# Shaping a minibinder for a YchJ-like protein

How can a small helical protein fit a surface where greasy side chains, exposed backbone groups and negative charges lie side by side? That is the problem at this site on a bacterial YchJ-like middle NTF2-like domain-containing protein. Covering nonpolar surface generally helps binding, but any polar group cut off from water needs a new partner.

Target sequence: MDCFCHSGKKYSECCEPHHSGLILPDSLSLMRSRYAAYAKGLSNYIIATTHPKNPSYKSNKEKWKSEIDGFCRKTRFNDLKIIDNQEEGLNGIVTFKAYLEQEGEKYCLFEKSTFEKVNGKWLYRKGELLTE

Starting binder, 76 residues: GMSIRDQIVRGVKRILRENPGDKDIEEALRLLEEPFTSKEDARKALRAIEKLDRRGFKEAKRLVRVMKRIIDIMPQ

All structures and binding changes here come from computer prediction, not laboratory measurement. Each round makes replacements in the baseline, the best design so far, and is judged against it.

## Round 1: P35V

What happens when valine replaces the binder's loop residue Pro35?

Result: Predicted affinity decreases, so proline stays. Pro35 rests against target Glu128, while the variant cannot be placed reliably. Proline's rigid ring may help hold this loop in shape.

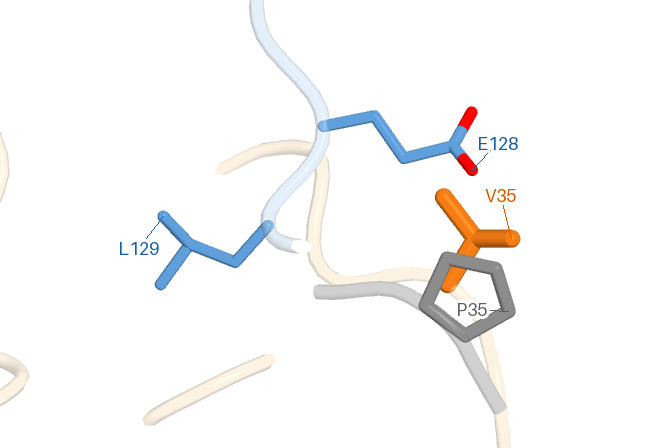
P35V beside target Glu128 and Leu129, with the old side chain gray, the new one orange and target residues blue. Each close-up shows one of several predicted models, with close polar atoms joined by dashes; the text counts only contacts that most of the models share.

## Round 2: R69K

How does lysine compare with Arg69 in the binder's fourth helix?

Result: It scores about level with the baseline and is not kept. Arg69 forms a salt bridge with target Glu103 and both touches and hydrogen-bonds to target Tyr107. Lysine preserves the positive charge, which may suffice, though its placement is uncertain.

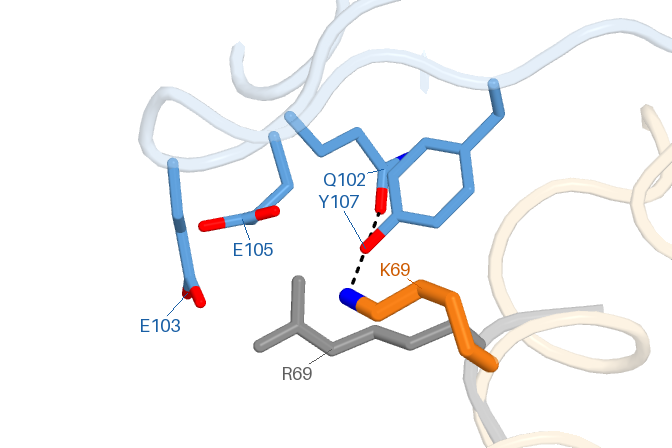
R69K with target Gln102, Glu103, Glu105 and Tyr107.

## Round 3: R5S

What follows from shortening Arg5, in the binder's first helix, to serine?

Result: The predicted effect is neutral, and the baseline stands. Arg5 hydrogen-bonds to the backbone of target Leu129 and lies along Leu129, Leu130 and Thr131, which serine hardly reaches. New salt bridges from binder Arg69 and Asp72 may offset the loss.

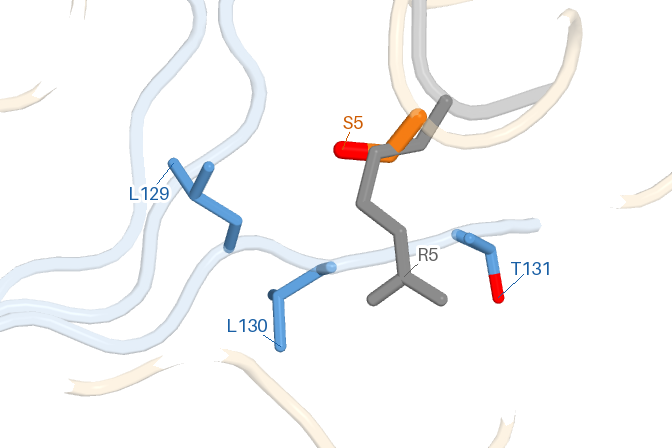
R5S with target Leu129, Leu130 and Thr131.

## Round 4: I4V

Does trimming the binder's first-helix Ile4 to valine matter?

Result: Predicted affinity is essentially unchanged, and isoleucine stays. Both residues lean on target Tyr107 and share a backbone hydrogen bond with target Cys108, so the extra carbon seems dispensable.

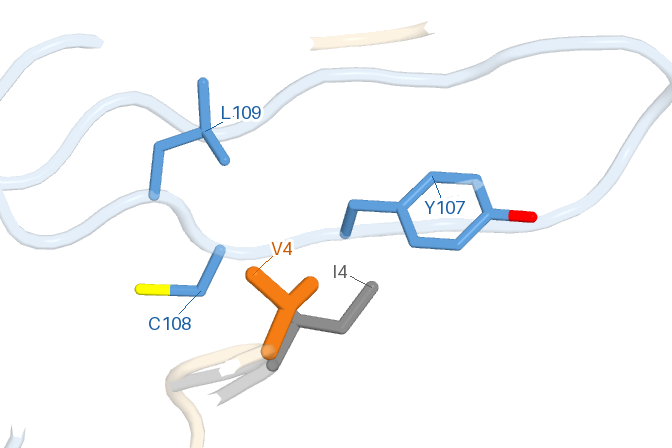
I4V with target Tyr107, Cys108 and Leu109.

## Round 5: D6M

What does methionine do in place of Asp6 in the binder's first helix?

Result: The replacement is computed to be neutral and is set aside. Asp6 touches target Thr131 and Glu132 and hydrogen-bonds to the latter's backbone, but brings like charges together. Methionine may trade away both the repulsion and the bond, though no dependable model confirms this.

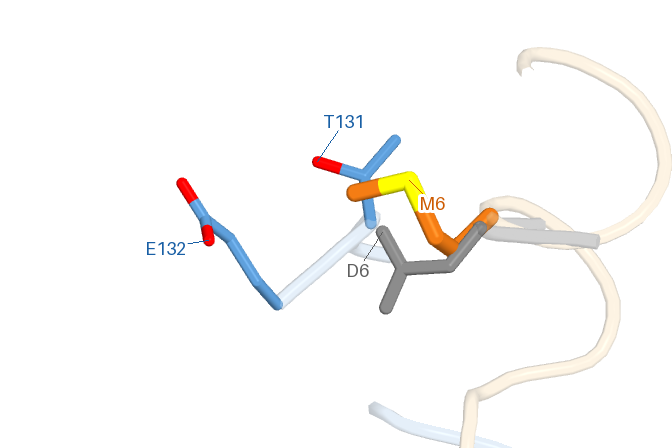
D6M with target Thr131 and Glu132.

## Round 6: D6S

How does serine fare at the same position?

Result: Predicted affinity increases, and D6S enters the baseline. Ser6 keeps the contact with target Thr131 and the bond to Glu132's backbone, and adds a hydrogen bond to that glutamate's side chain. Binder Ser3 now bonds to Glu132 too. A small, neutral hydroxyl probably relieves repulsion while still offering a polar partner.

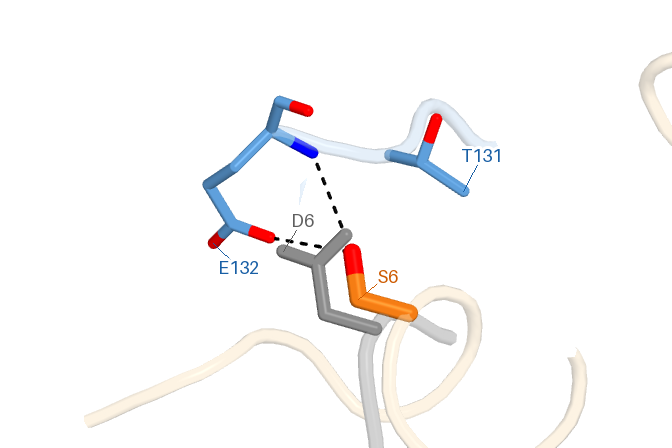
D6S with target Thr131 and Glu132.

## Round 7: I4F + S6W

What is the effect of two aromatic replacements in the binder's first helix?

Result: The pair scores far below the baseline and is dropped. Ile4 meets target Tyr107 and Cys108, and Ser6 bonds to target Glu132, but the variant has no trustworthy placement. The rings may crowd this region, although neither can be blamed alone.

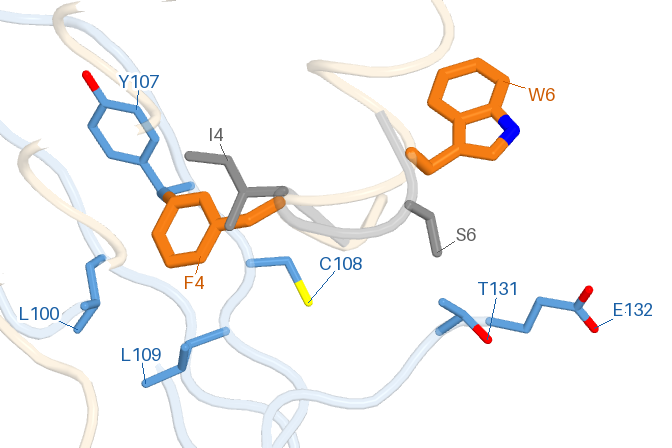
I4F + S6W with target residues including Tyr107, Cys108, Thr131 and Glu132.

## Round 8: R69Y + I70K

What if the binder's fourth helix takes tyrosine at 69 and lysine at 70?

Result: The predicted effect is strongly negative, and neither is kept. In this baseline, Arg69 pairs with target Glu105 and touches Gln102 and Tyr107, while Ile70 grazes target Leu129. The new contacts are uncertain, but losing a salt bridge or putting charge beside leucine could each be costly.

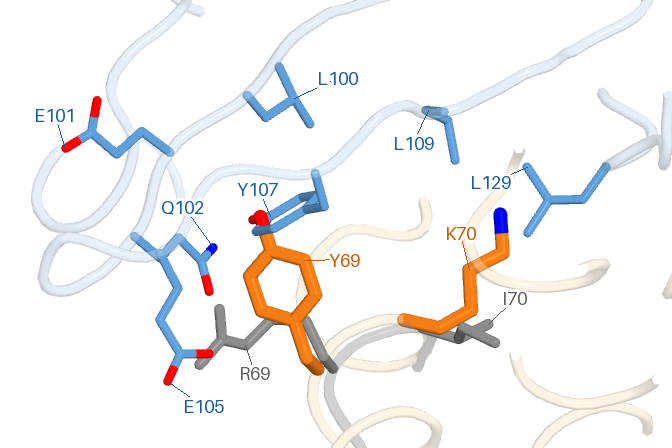
R69Y + I70K overlaid on the earlier design's pose, with target residues including Gln102, Glu105, Tyr107 and Leu129.

## Round 9: G1R

Does arginine in place of the binder's terminal Gly1 make a difference?

Result: Predicted affinity holds steady, so glycine remains. Either residue only skims target Lys97, Cys108 and Glu132, with arginine also brushing Lys106. This position appears peripheral.

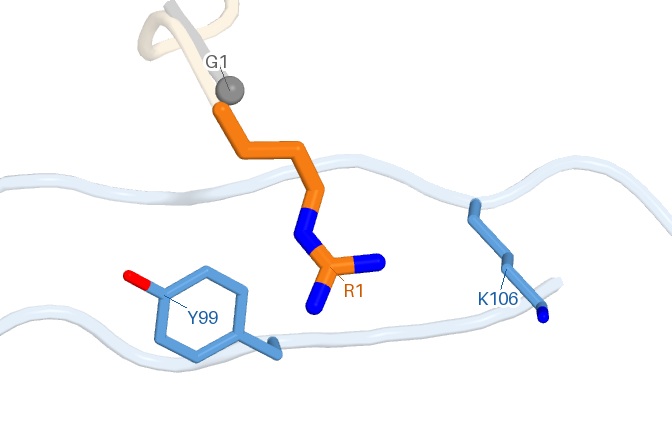
G1R with target Tyr99 and Lys106.

## Round 10: S3M

How does methionine compare with Ser3 in the binder's opening loop?

Result: It is computed to be highly unfavorable, and serine stays. Ser3 sits against target Cys108 and hydrogen-bonds to target Glu132 through both backbone and side chain. Methionine's placement is unresolved, but its bulk and lack of a hydroxyl plausibly disrupt this arrangement.

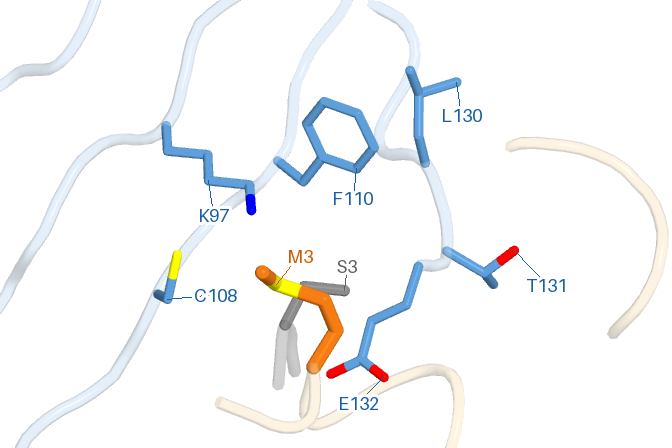
S3M with target residues including Cys108, Phe110 and Glu132.

## Round 11: D72N + Q76K

What happens when the binder's fourth-helix Asp72 becomes asparagine and its terminal Gln76 becomes lysine?

Result: The variant scores below the baseline and is discarded. Asp72 forms a salt bridge with target Lys74 and a hydrogen bond with target Gln102. Gln76 bonds through its backbone to target Trp64 and touches Ile68 and Phe71. Making this end more positive may be unhelpful near Lys74, but the variant's geometry is unclear and the two effects cannot be separated.

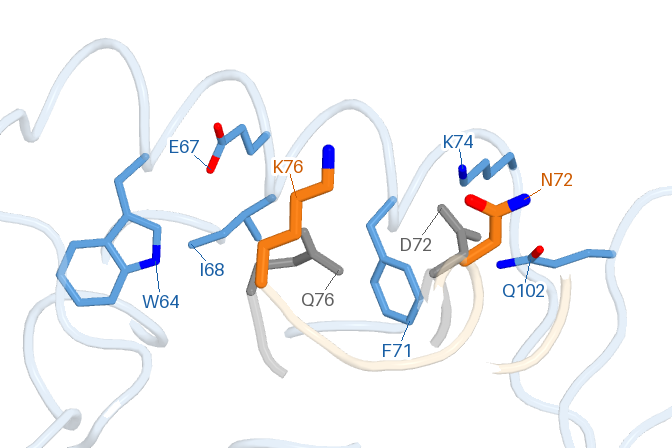
D72N + Q76K with target residues including Trp64, Ile68, Lys74 and Gln102.

## Round 12: V66L + I70L

What do two leucines do in the binder's fourth helix?

Result: The predicted effect is positive, and both join the baseline. Leu70 settles against target Leu129, which Ile70 scarcely reaches, while position 66 has no lasting target contact before or after. Closer nonpolar packing may outweigh losses such as binder Arg69's salt bridge to target Glu105, but neither leucine is tested alone.

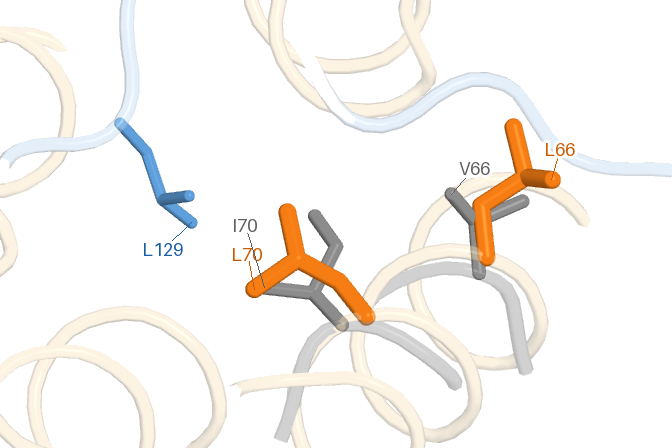
V66L + I70L with target Leu129.

## Round 13: F36M

How does methionine fare in place of the binder's loop residue Phe36?

Result: It is computed to be favorable and is carried forward. Both residues press against target Leu129 and share a backbone hydrogen bond with it, so these contacts do not explain the gain. Elsewhere, binder Ile73 gains contact with target Phe71, perhaps reflecting a small shift allowed by the flexible methionine.

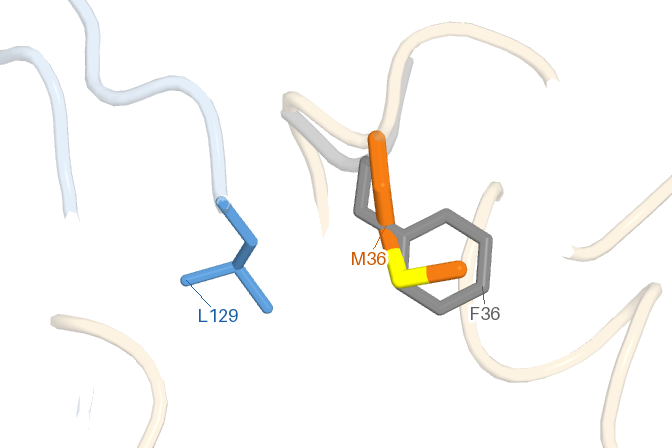
F36M with target Leu129.

## Round 14: R5M

What if the binder's first-helix Arg5 becomes methionine?

Result: The variant scores above the baseline and replaces it. Met5 gives up arginine's hydrogen bond and packing with target Leu129, keeps Thr131 and adds Leu130. Binder Gln76 also gains a backbone bond to target Trp64. Since serine is neutral in an earlier baseline, the benefit may come from a long nonpolar chain more than from charge removal.

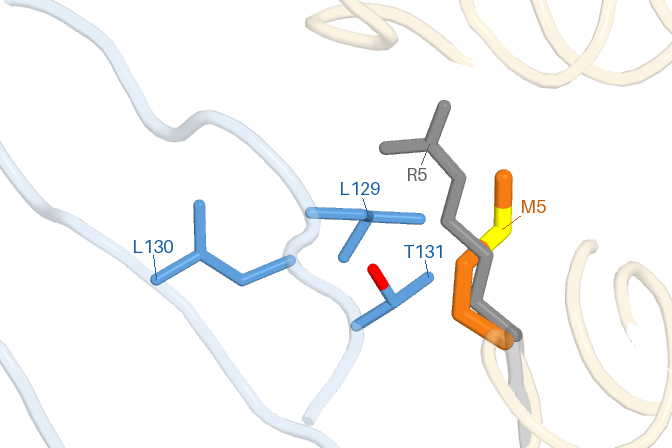
R5M with target Leu129, Leu130 and Thr131.

## Round 15: M36E + D72N

What follows from glutamate at binder loop position 36 and asparagine at helical position 72?

Result: Predicted affinity decreases, leaving the baseline unchanged. Glu36 retains methionine's backbone bond and packing with target Leu129, but brings charge to a nonpolar contact. Asn72 makes a backbone bond to target Gln102, which Asp72 now only grazes. Partly burying glutamate may be costly, though D72N could also contribute.

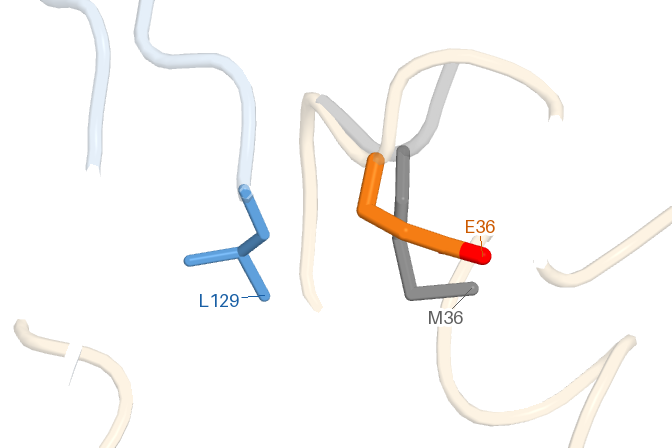
M36E with target Leu129.

## Round 16: P75M + Q76M

How do two methionines affect the binder's tail?

Result: The predicted effect is neutral, and neither is adopted. Pro75 has little target contact, while Gln76 meets target Trp64 and Ile68. Met75 bonds through its backbone to target Tyr38 and touches Glu67, Ile68 and Phe71, and Met76 reaches target Tyr35, Tyr38, Phe71 and Leu100. Why this broader contact brings no gain is unclear.

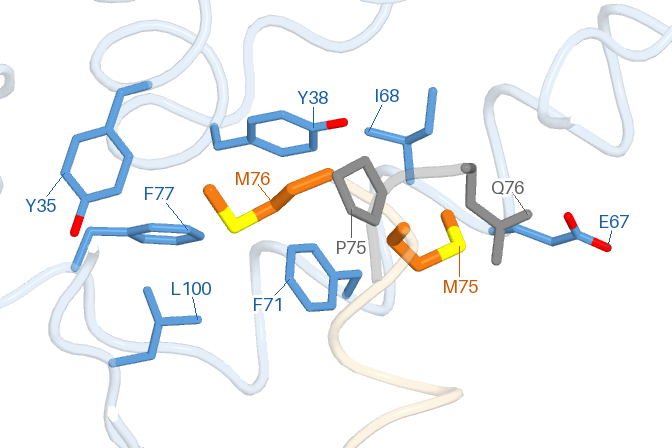
P75M + Q76M with the old binder overlaid on the new pose, beside target residues including Tyr38, Ile68 and Phe71.

## Round 17: M36G + D72K

What happens with glycine at binder loop position 36 and lysine at helical position 72?

Result: The pair is computed to be unfavorable and is not kept. Gly36 loses methionine's packing and backbone bond with target Leu129, while Lys72 gains a backbone bond to target Gln102. A looser loop or positive charge near target Lys74 could be responsible.

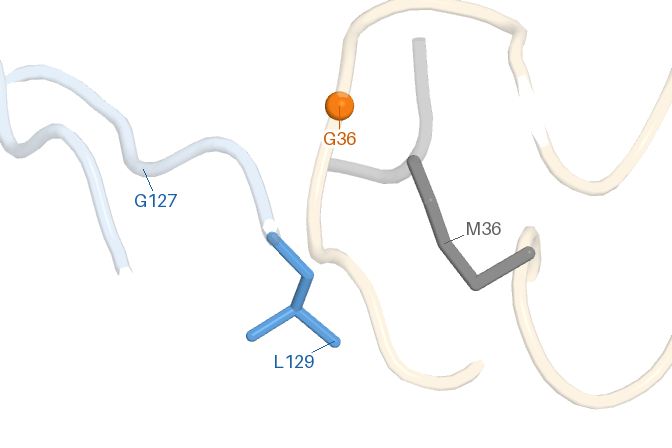
M36G with target Gly127 and Leu129.

## What this target wants from a binder

The best design carries R5M + D6S + F36M + V66L + I70L. It scores far above the start, with a confidently modelled interface.

Final sequence: GMSIMSQIVRGVKRILRENPGDKDIEEALRLLEEPMTSKEDARKALRAIEKLDRRGFKEAKRLVRLMKRLIDIMPQ

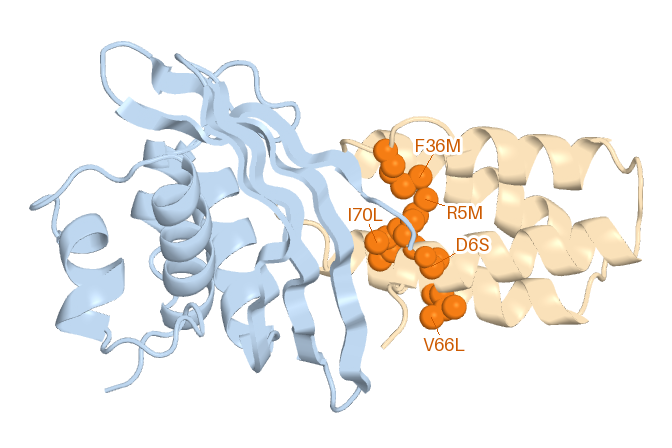
The final complex, with the target pale blue, the binder pale orange and side chains that differ from the start as orange spheres.

The predictions favor small hydroxyl side chains at binder positions 3 and 6, bonding to target Glu132. Between them, isoleucine or valine at 4 covers target Tyr107 and pairs its backbone with Cys108, while methionine at 5 lies on target Leu130 and Thr131.

They also favor nonpolar side chains around target Leu129, supplied by binder Met36, Met74 and Leu70 (tested only with Leu66), with Pro35 retained in the loop. Binder Ile73 covers target Leu100 and Leu109, and a positive residue at 69 suits the nearby target glutamates.

The predictions argue against aspartate at binder position 6, methionine at 3 and valine at 35. Paired replacements also caution, less specifically, against aromatics at 4 and 6, tyrosine at 69 with lysine at 70, and glutamate or glycine at 36. Every variant lacking binder Asp72 scores below its baseline, although none tests that loss alone.